Mutating a nanobody against a Streptomyces MazG domain

The target is the putative catalytic core domain of a MazG NTP pyrophosphohydrolase from Streptomyces: MISPEQWSTIRDLVAWLNAENGYSPDEISLRILKLSEEVGEAAQAWIGVRGQNPRKGVTHTTTDVADELCDVIVTAAVALASISDDPEEHLRAKLAKIASRPRTPETVTA

The starting binder is a 124-residue nanobody (VHH): QVQLVESGGGLVQTGDSLRLSCAASGRTSSIGIMGWFRQAPGKERELVAAIVWSIGVTYYADFAKGRFTISRDNAKNMLYLRMSSLKPEDTAVYYCAAIPRISWTNIGENLYYWGQGTQVTVSS

The predicted pose of the binder on its target:
């Protein structure tokens, strides 16, 4: 779980973005759209770890990938806090639903 | 730093089409999202369309859907806006914008870059 202290940091980031860019529906749309770019950055960092570009070779470390994944998490949390009055509770409820799912698939007997 | 220069604006008639271009230069590898905004006199600047630079995913404001097309050419660092079925209410200064890759540890690097704008005037 993201701690209460970490959620306080995320709310400060949202406040900073609101002050700099506003909080119109279009601005919020851009915050969500940024998430797709951050996912791409994480994938690109992994490609760099694996040296998949033969012209460049190995260009990244697993620390770089971890940093990009953290940026994805923070960007998602900022986006969630931008559209939800209680982002902490929304995430808590979602994780609880995931944790309660059946561990064994139902037997298929049609 | 990223520099943005718009072109292609002008005076057109209702129903016409127009293509705007934006040339990006400088630290273009830092660009995450490119977009078009517009501002009519006495109104707030509003998003027209955006594109995720690396993967080409697009977003359109409601008034732009079906009439405007955003596209990019990564090799030339060019952003385009094709506007069709233009109306007098589309009259505005159109701005190219670059939204950098997110850097939460250096939050000031997340500021938008703006071009100088290009005037589009649609007469009835």
């Amino acid at each position: 779980m993201i701690s209460p202290e970490q959620w306080s940091t995320i709310r400060d980031l949202v406040a900073w973005l609101n002050a700099e860019n506003g909080y119109s529906p279009d601005e919020i749309s851009l915050r969500i759209l940024k998430l797709s770019e951050e996912v791409g950055e994480a994938a690109q960092a992994w490609i760099g770890v694996r040296g998949q570009n033969p012209r460049k070779g190995v260009t990244h470390t697993t620390t770089d990938v971890a940093d990009e994944l953290c940026d994805v998490i923070v960007t998602a949390a900022v986006a969630l806090a931008s559209i939800s009055d209680d982002p902490e509770e929304h995430l808590r409820a979602k994780l609880a639903k995931i944790a309660s799912r059946p561990r064994t698939p139902e037997t298929v007997t049609a | 730093q990223v520099q943005l220069v718009e072109s292609g604006g002008g005076l057109v008639q209702t129903g016409d089409s127009l293509r705007l271009s934006c040339a990006a230069s400088g630290r273009t590898s830092s660009i995450g999202i490119m977009g078009w905004f517009r501002q009519a006199p006495g109104k707030e600047r509003e998003l027209v369309a955006a594109i995720v630079w690396s993967i080409g995913v697009t977003y359109y404001a409601d008034f732009a859907k079906g009439r405007f097309t955003i596209s990019r050419d990564n090799a030339k660092n060019m952003l385009y806006l094709r506007m069709s079925s233009l109306k007098p209410e589309d009259t505005a200064v159109y701005y190219c914008a670059a939204i950098p890759r997110i850097s939460w540890t250096n939050i000031g690097e997340n500021l938008y870059y703006w071009g100088q704008g290009t005037q589009v005037t649609v007469s009835s």

Both chains are numbered sequentially, without an antibody numbering scheme, and every mutation is in the binder. All structures and binding outcomes here are computed predictions, and none comes from an assay.

The site is helical and mixes hydrophobic with acidic side chains. At the start, the binder's CDR3 places Trp104 among target Leu13, Leu17, Asp71, Val74, Thr75 and Val78, and Ile107 and Leu111 against target Trp16. Its CDR1, CDR2 and framework Leu47 cover a stretch of the target from Asp26 to Glu37.

1. With A50M in CDR2, the modelled interface deteriorates. The binder's alanine only grazes target Leu30 and Leu33, whereas methionine rests against both. Although the chemistry matches, the longer side chain may crowd a space that alanine already suits. The starting sequence remains the best design so far.

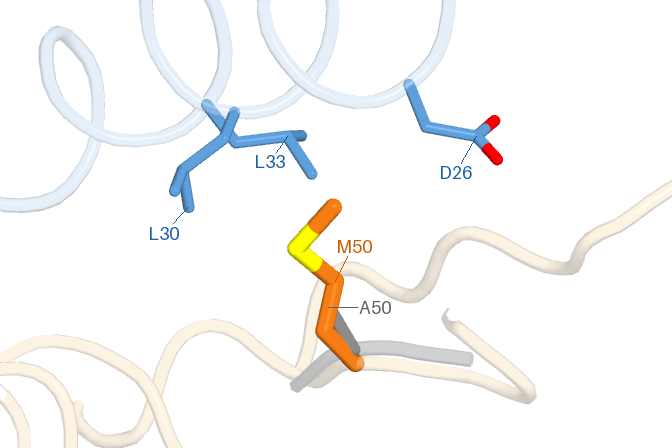
Close-up of A50M near target Asp26, Leu30 and Leu33, with the old side chain gray, the new one orange and target residues blue. Here and below, any dashes link polar atoms that lie close in one sampled model; the text goes by what most predictions agree on, which may be fewer bonds.

2. Y59T/R101Y also makes the modelled interface deteriorate, and is discarded. In the starting design, CDR2 Tyr59 lies against target Ser29 and Leu33 and hydrogen-bonds to the serine, while CDR3 Arg101 forms a salt bridge with target Glu41. Threonine is much shorter and tyrosine is uncharged, but the mutant cannot be placed reliably, so its contacts and each mutation's share are unknown.

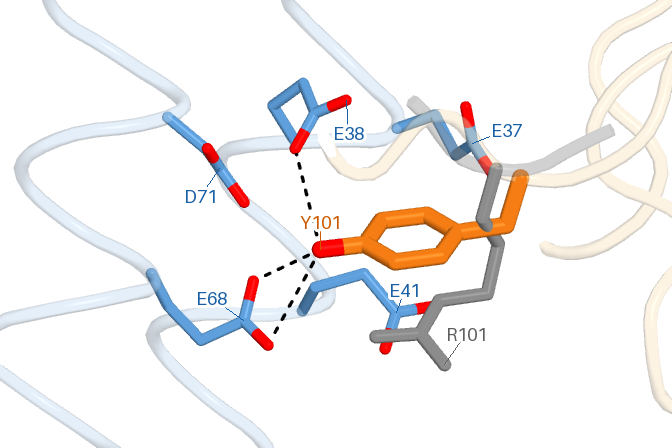
Close-up of R101Y with target Glu37, Glu38, Glu41, Glu68 and Asp71.

3. The CDR3 pair I102R/W104F leaves the modelled interface about level. Arginine trades isoleucine's contact with target Lys34 for salt bridges to target Glu68 and Asp71. Phenylalanine touches target Leu17, Lys34, Thr75 and Val78, but loses Leu13, Asp71, Val74 and tryptophan's hydrogen bond to Thr75. The new charge pairing may offset the smaller ring. Neither mutation is kept.

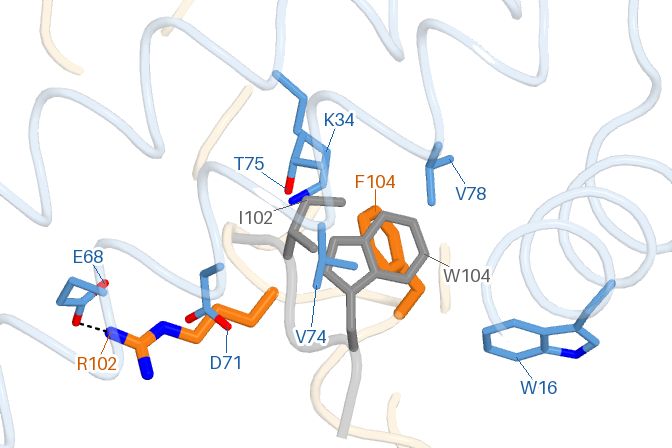
Close-up of W104F and I102R, the old binder laid onto the new pose, with target residues including Lys34, Glu68, Asp71 and Thr75.

4. G108L, in CDR3, makes no appreciable difference to the modelled interface and is not retained. Leucine, like glycine, merely brushes target Trp16, so the added hydrophobic surface appears to find little to cover.

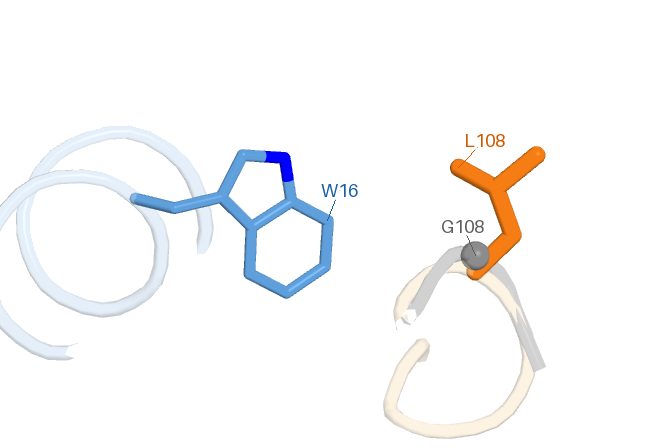
Close-up of G108L beside target Trp16.

5. The modelled interface holds steady under Y59H. Histidine stays against target Ser29, hydrogen-bonds to Asp26 instead of the serine, and no longer reaches Leu33. Binder Val57 now contacts that leucine, and binder Arg101 gains a salt bridge to target Glu37. A smaller polar ring seems adequate here, perhaps because neighbours compensate, but tyrosine stays.

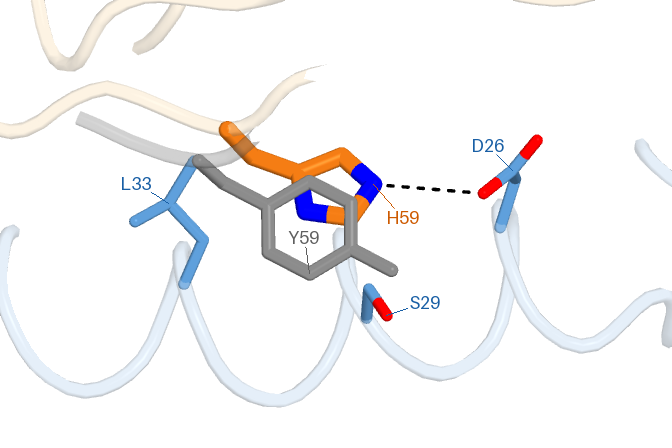
Close-up of Y59H with target Asp26, Ser29 and Leu33.

6. A50F/R101E causes the modelled interface to deteriorate. Phenylalanine leans on target Leu30, again putting bulk at position 50. Glutamate replaces the salt bridge to target Glu41 with a negative charge close to both Glu37 and Glu41, and binder Leu111 loses target Trp16. Repulsion and crowding are both plausible causes, and the pair is dropped.

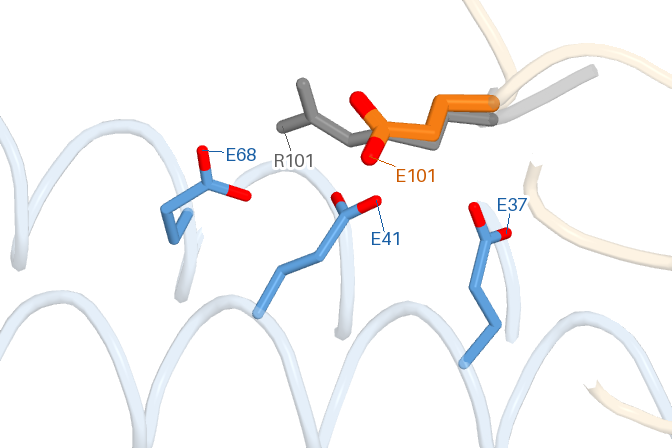
Close-up of R101E with target Glu37, Glu41 and Glu68.

7. With Y112R in CDR3, the modelled interface improves. Tyrosine touches target Asn21 and Leu30 and hydrogen-bonds to Glu27. Arginine keeps Asn21, gives up Leu30 and forms a salt bridge with Glu27. Elsewhere, binder Ser54 gains a backbone hydrogen bond to target Glu37 and binder Tyr59 settles against target Asp26, while binder Ile99 and Trp104 loosen from target Leu30 and Leu17, respectively. The charge pairing probably outweighs the lost packing. This becomes the best design so far and the parent of what follows.

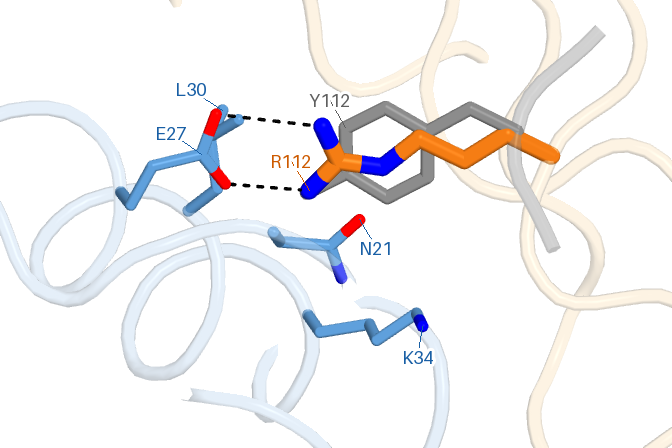
Close-up of Y112R with target Asn21, Glu27, Leu30 and Lys34.

8. The modelled interface deteriorates sharply with I33F/W104F, which is rejected. In CDR1, phenylalanine adds target Leu30 to isoleucine's contacts with Leu33 and Lys34. At position 104, it retains only target Val74, losing Leu13, Asp71, Thr75 and Val78 along with the hydrogen bond. An underfilled pocket is a likely contributor, but W104F is tolerated alongside I102R in mutant 3, so bulk at position 33 may matter too.

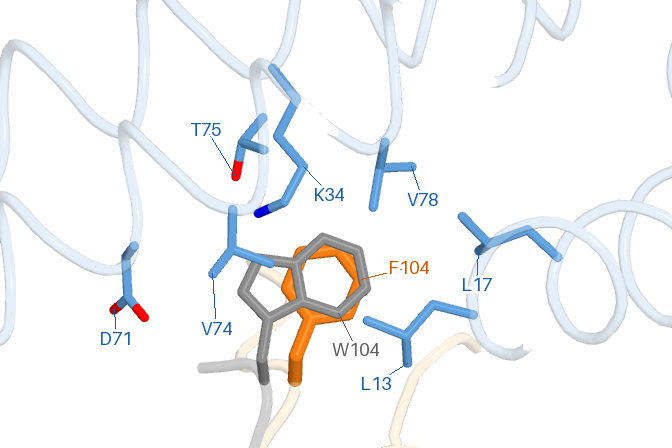
Close-up of W104F with target Leu13, Leu17, Lys34, Asp71, Val74, Thr75 and Val78.

9. E109G has essentially no effect on the modelled interface and is set aside. Neither residue at this CDR3 position makes lasting contact with the target, which may be why removing the charge matters little. Binder Ser54 loses its backbone hydrogen bond to target Glu37 without evident cost.

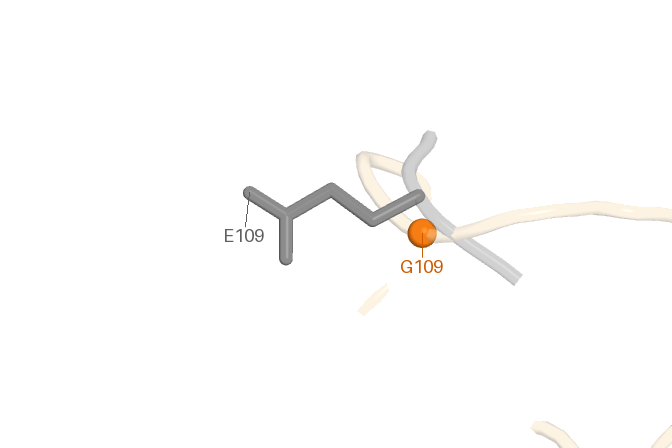
Close-up of E109G, with no target residue near enough to be drawn.

10. Under L111F/R112V the modelled interface deteriorates. Leucine's contacts with target Trp16 and Glu20 disappear, as do arginine's contact with Asn21 and its salt bridge to Glu27. Neither replacement engages the target consistently. Binder Arg101 and Trp104 pick up target Glu37 and Leu17, respectively, apparently too little to make up for releasing this end of CDR3. Leu111 and Arg112 stay.

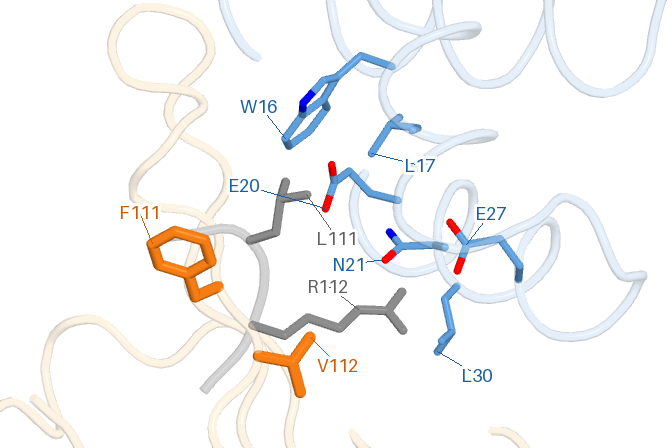
Close-up of R112V and L111F with target residues including Trp16, Glu20, Asn21 and Glu27.

11. I99V/G108I, both in CDR3, leads the modelled interface to deteriorate and is not adopted. Valine sits against target Lys34, which isoleucine only skims, and binder Pro100 gains a backbone hydrogen bond to that lysine. Position 108 stays clear of the target, and the Ser54 backbone bond is lost, as in the neutral mutant 9. These contacts do not explain the decline.

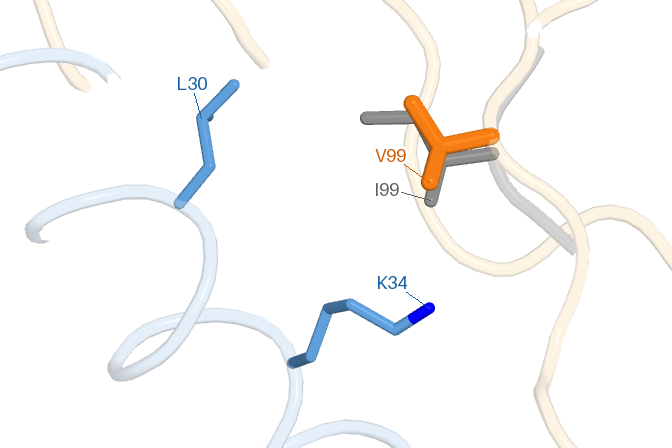
Close-up of I99V with target Leu30 and Lys34.

12. S103R leaves the modelled interface much as it is, so serine is retained. Both side chains at this CDR3 position make only glancing contact with target Asp71, and no salt bridge forms. A nearby acid is evidently not enough to make an arginine useful.

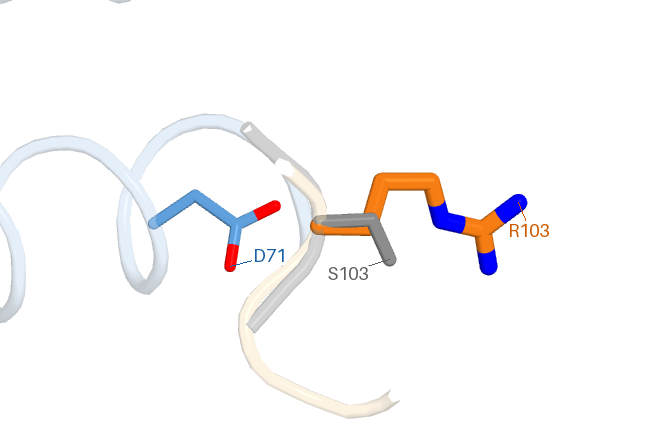
Close-up of S103R beside target Asp71.

13. The modelled interface is again about unchanged with I99L/I102R, which is not carried forward. Leucine only skims target Leu30. Arginine gives up isoleucine's packing against target Lys34 and its backbone hydrogen bond to Glu38, and the salt bridges of mutant 3 do not reappear. Binder Trp104 regains target Leu17, which may balance these losses and that of binder Ser54's hydrogen bonds to target Glu37.

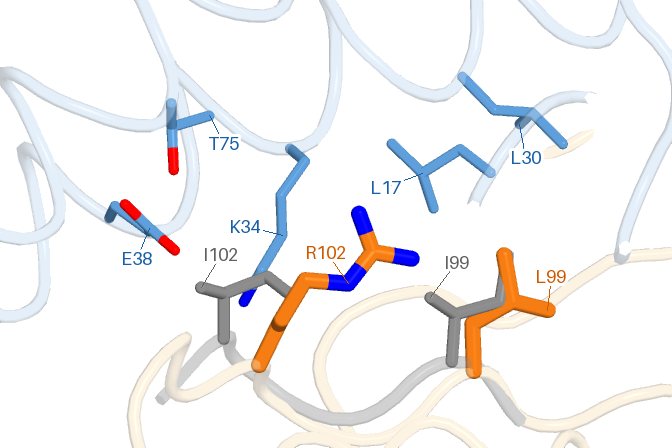
Close-up of I102R and I99L with target Leu17, Leu30, Lys34, Glu38 and Thr75.

14. With the CDR2 pair V57A/Y59R, the modelled interface deteriorates. Position 57 is marginal to target Leu33 before and after. Arginine keeps tyrosine's contact and hydrogen bond with target Ser29 but loses Asp26 and Leu33. Binder Leu47 gains a backbone hydrogen bond to Asp26, while binder Ser54 loses its bonds to target Glu37. Position 59 may prefer a ring, though the shortened residue 57 could share the blame. Both mutations are dropped.

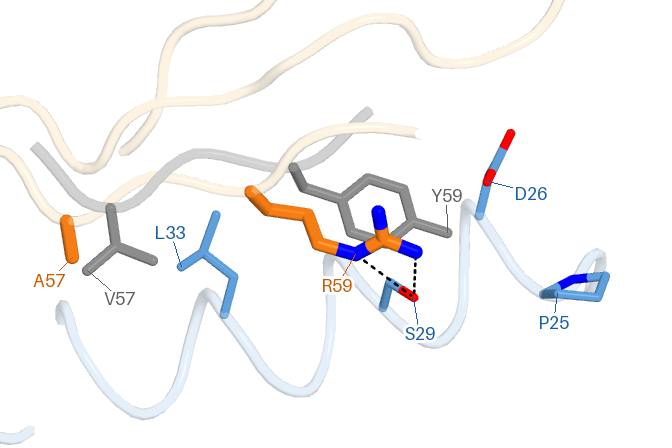
Close-up of Y59R and V57A with target Pro25, Asp26, Ser29 and Leu33.

15. S54T, in CDR2, neither improves nor harms the modelled interface noticeably. Threonine preserves the side-chain hydrogen bond to target Glu37, though not the backbone one. Either small hydroxyl residue seems to serve, and serine stays.

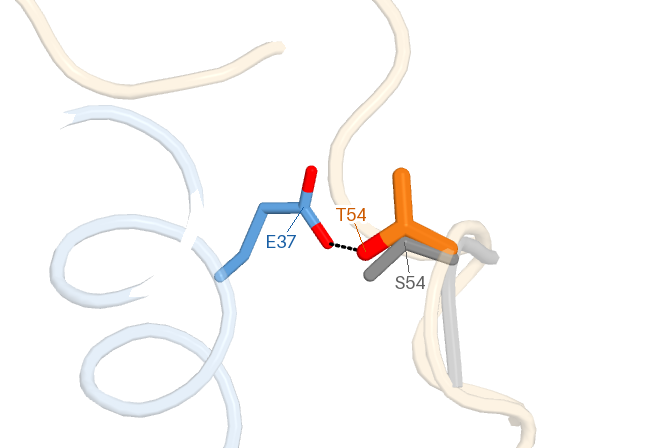
Close-up of S54T beside target Glu37.

16. G32P, in CDR1, yields a comparable modelled interface and is not kept. Proline presses against target Glu37, which glycine hardly reaches, and binder Ile99 regains target Leu30. However, binder Val52 loses its contact with Glu37 and Ser54 its backbone bond, so contact seems merely to be redistributed.

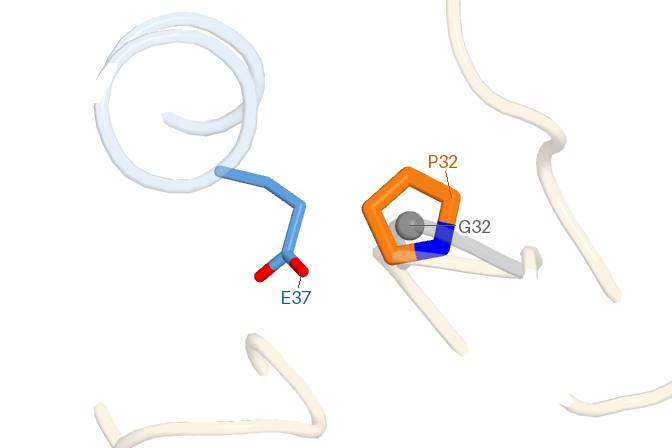
Close-up of G32P beside target Glu37.

17. With G32S/I107L, the modelled interface improves greatly. Serine rests against target Glu37. In CDR3, leucine keeps isoleucine's contact with target Trp16 and extends to Leu13, while binder Trp104 recovers target Leu17. The Ser54 backbone bond is lost. Leucine branches farther from the backbone and may fit this hydrophobic patch more closely, but neither mutation is tested alone, so the credit belongs to the pair. Both join Y112R in the best design so far.

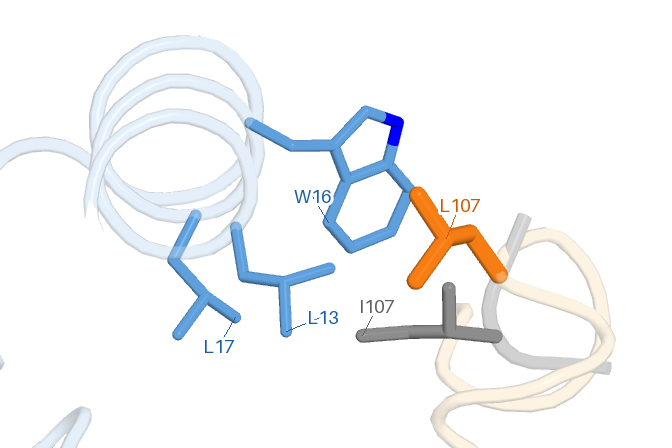
Close-up of I107L with target Leu13, Trp16 and Leu17.

18. P100W/L111W, in CDR3, makes the modelled interface deteriorate severely and is rejected. Proline lies at the fringe of target Lys34, and leucine against target Trp16 and Glu20. The mutant has no dependable predicted placement, so new contacts cannot be described. The large rings may not fit, or removing proline may alter the loop's shape.

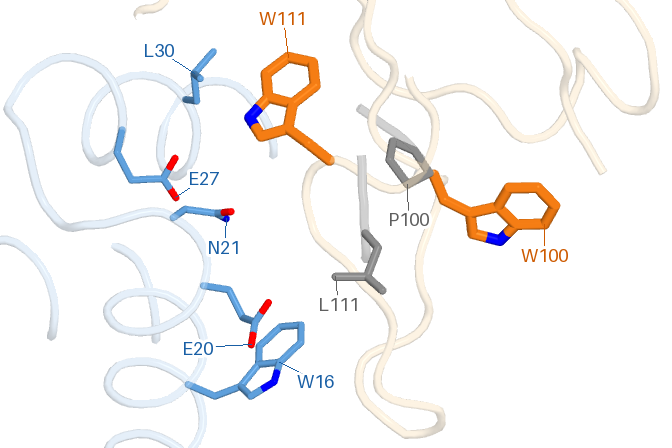
Close-up of L111W and P100W with target Trp16, Glu20, Asn21, Glu27 and Leu30.

19. The modelled interface deteriorates markedly with A50Y, and alanine stays. Tyrosine contacts target Leu30 and Leu33, and binder Ile33 and Ile99 also gain Leu30. Yet binder Leu47 loses that leucine, Ile99 loses target Lys34 and Trp104 loses target Asp71. As with methionine and phenylalanine, a larger residue here may gain local contact while disturbing the wider fit.

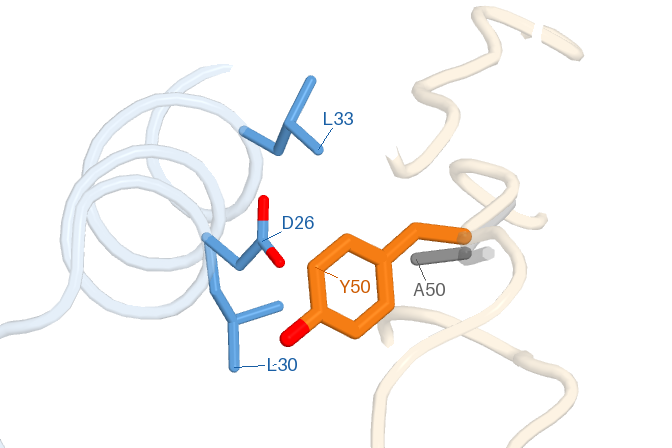
Close-up of A50Y with target Asp26, Leu30 and Leu33.

The best design overall is mutant 17, carrying G32S/I107L/Y112R. Its interface is predicted with confidence and is a large modelled improvement on the start. Its sequence is: QVQLVESGGGLVQTGDSLRLSCAASGRTSSISIMGWFRQAPGKERELVAAIVWSIGVTYYADFAKGRFTISRDNAKNMLYLRMSSLKPEDTAVYYCAAIPRISWTNLGENLRYWGQGTQVTVSS

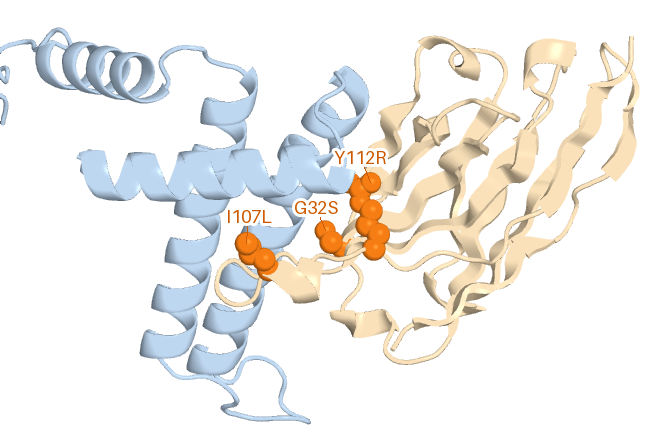
The whole final complex, with the target pale blue, the binder pale orange and side chains that differ from the start as orange spheres.

The predictions favor a binder whose CDR3 covers the target's hydrophobic surface closely. Tryptophan at 104 fills the pocket around target Leu13, Leu17, Val74 and Val78 and hydrogen-bonds to Thr75, while leucines at 107 and 111 cover target Trp16. Positive charge is favored where it actually forms a salt bridge, with binder Arg112 meeting target Glu27 and Arg101 meeting target Glu41. Outside CDR3, the favored design has Ser32 and a small hydroxyl residue at 54 against target Glu37, a polar ring at 59 by target Asp26 and Ser29, and Ile33, Leu47 and Val52 over the target's Leu30 and Leu33.

The clearest thing to avoid is a bulky side chain at binder position 50. Aromatic residues at 33, 100 or 111, an acid at 101 and valine at 112 are also suspect, although each appears only in a double mutant. Single mutations at 103, 108 and 109, which hardly engage the target, bring no predicted gain.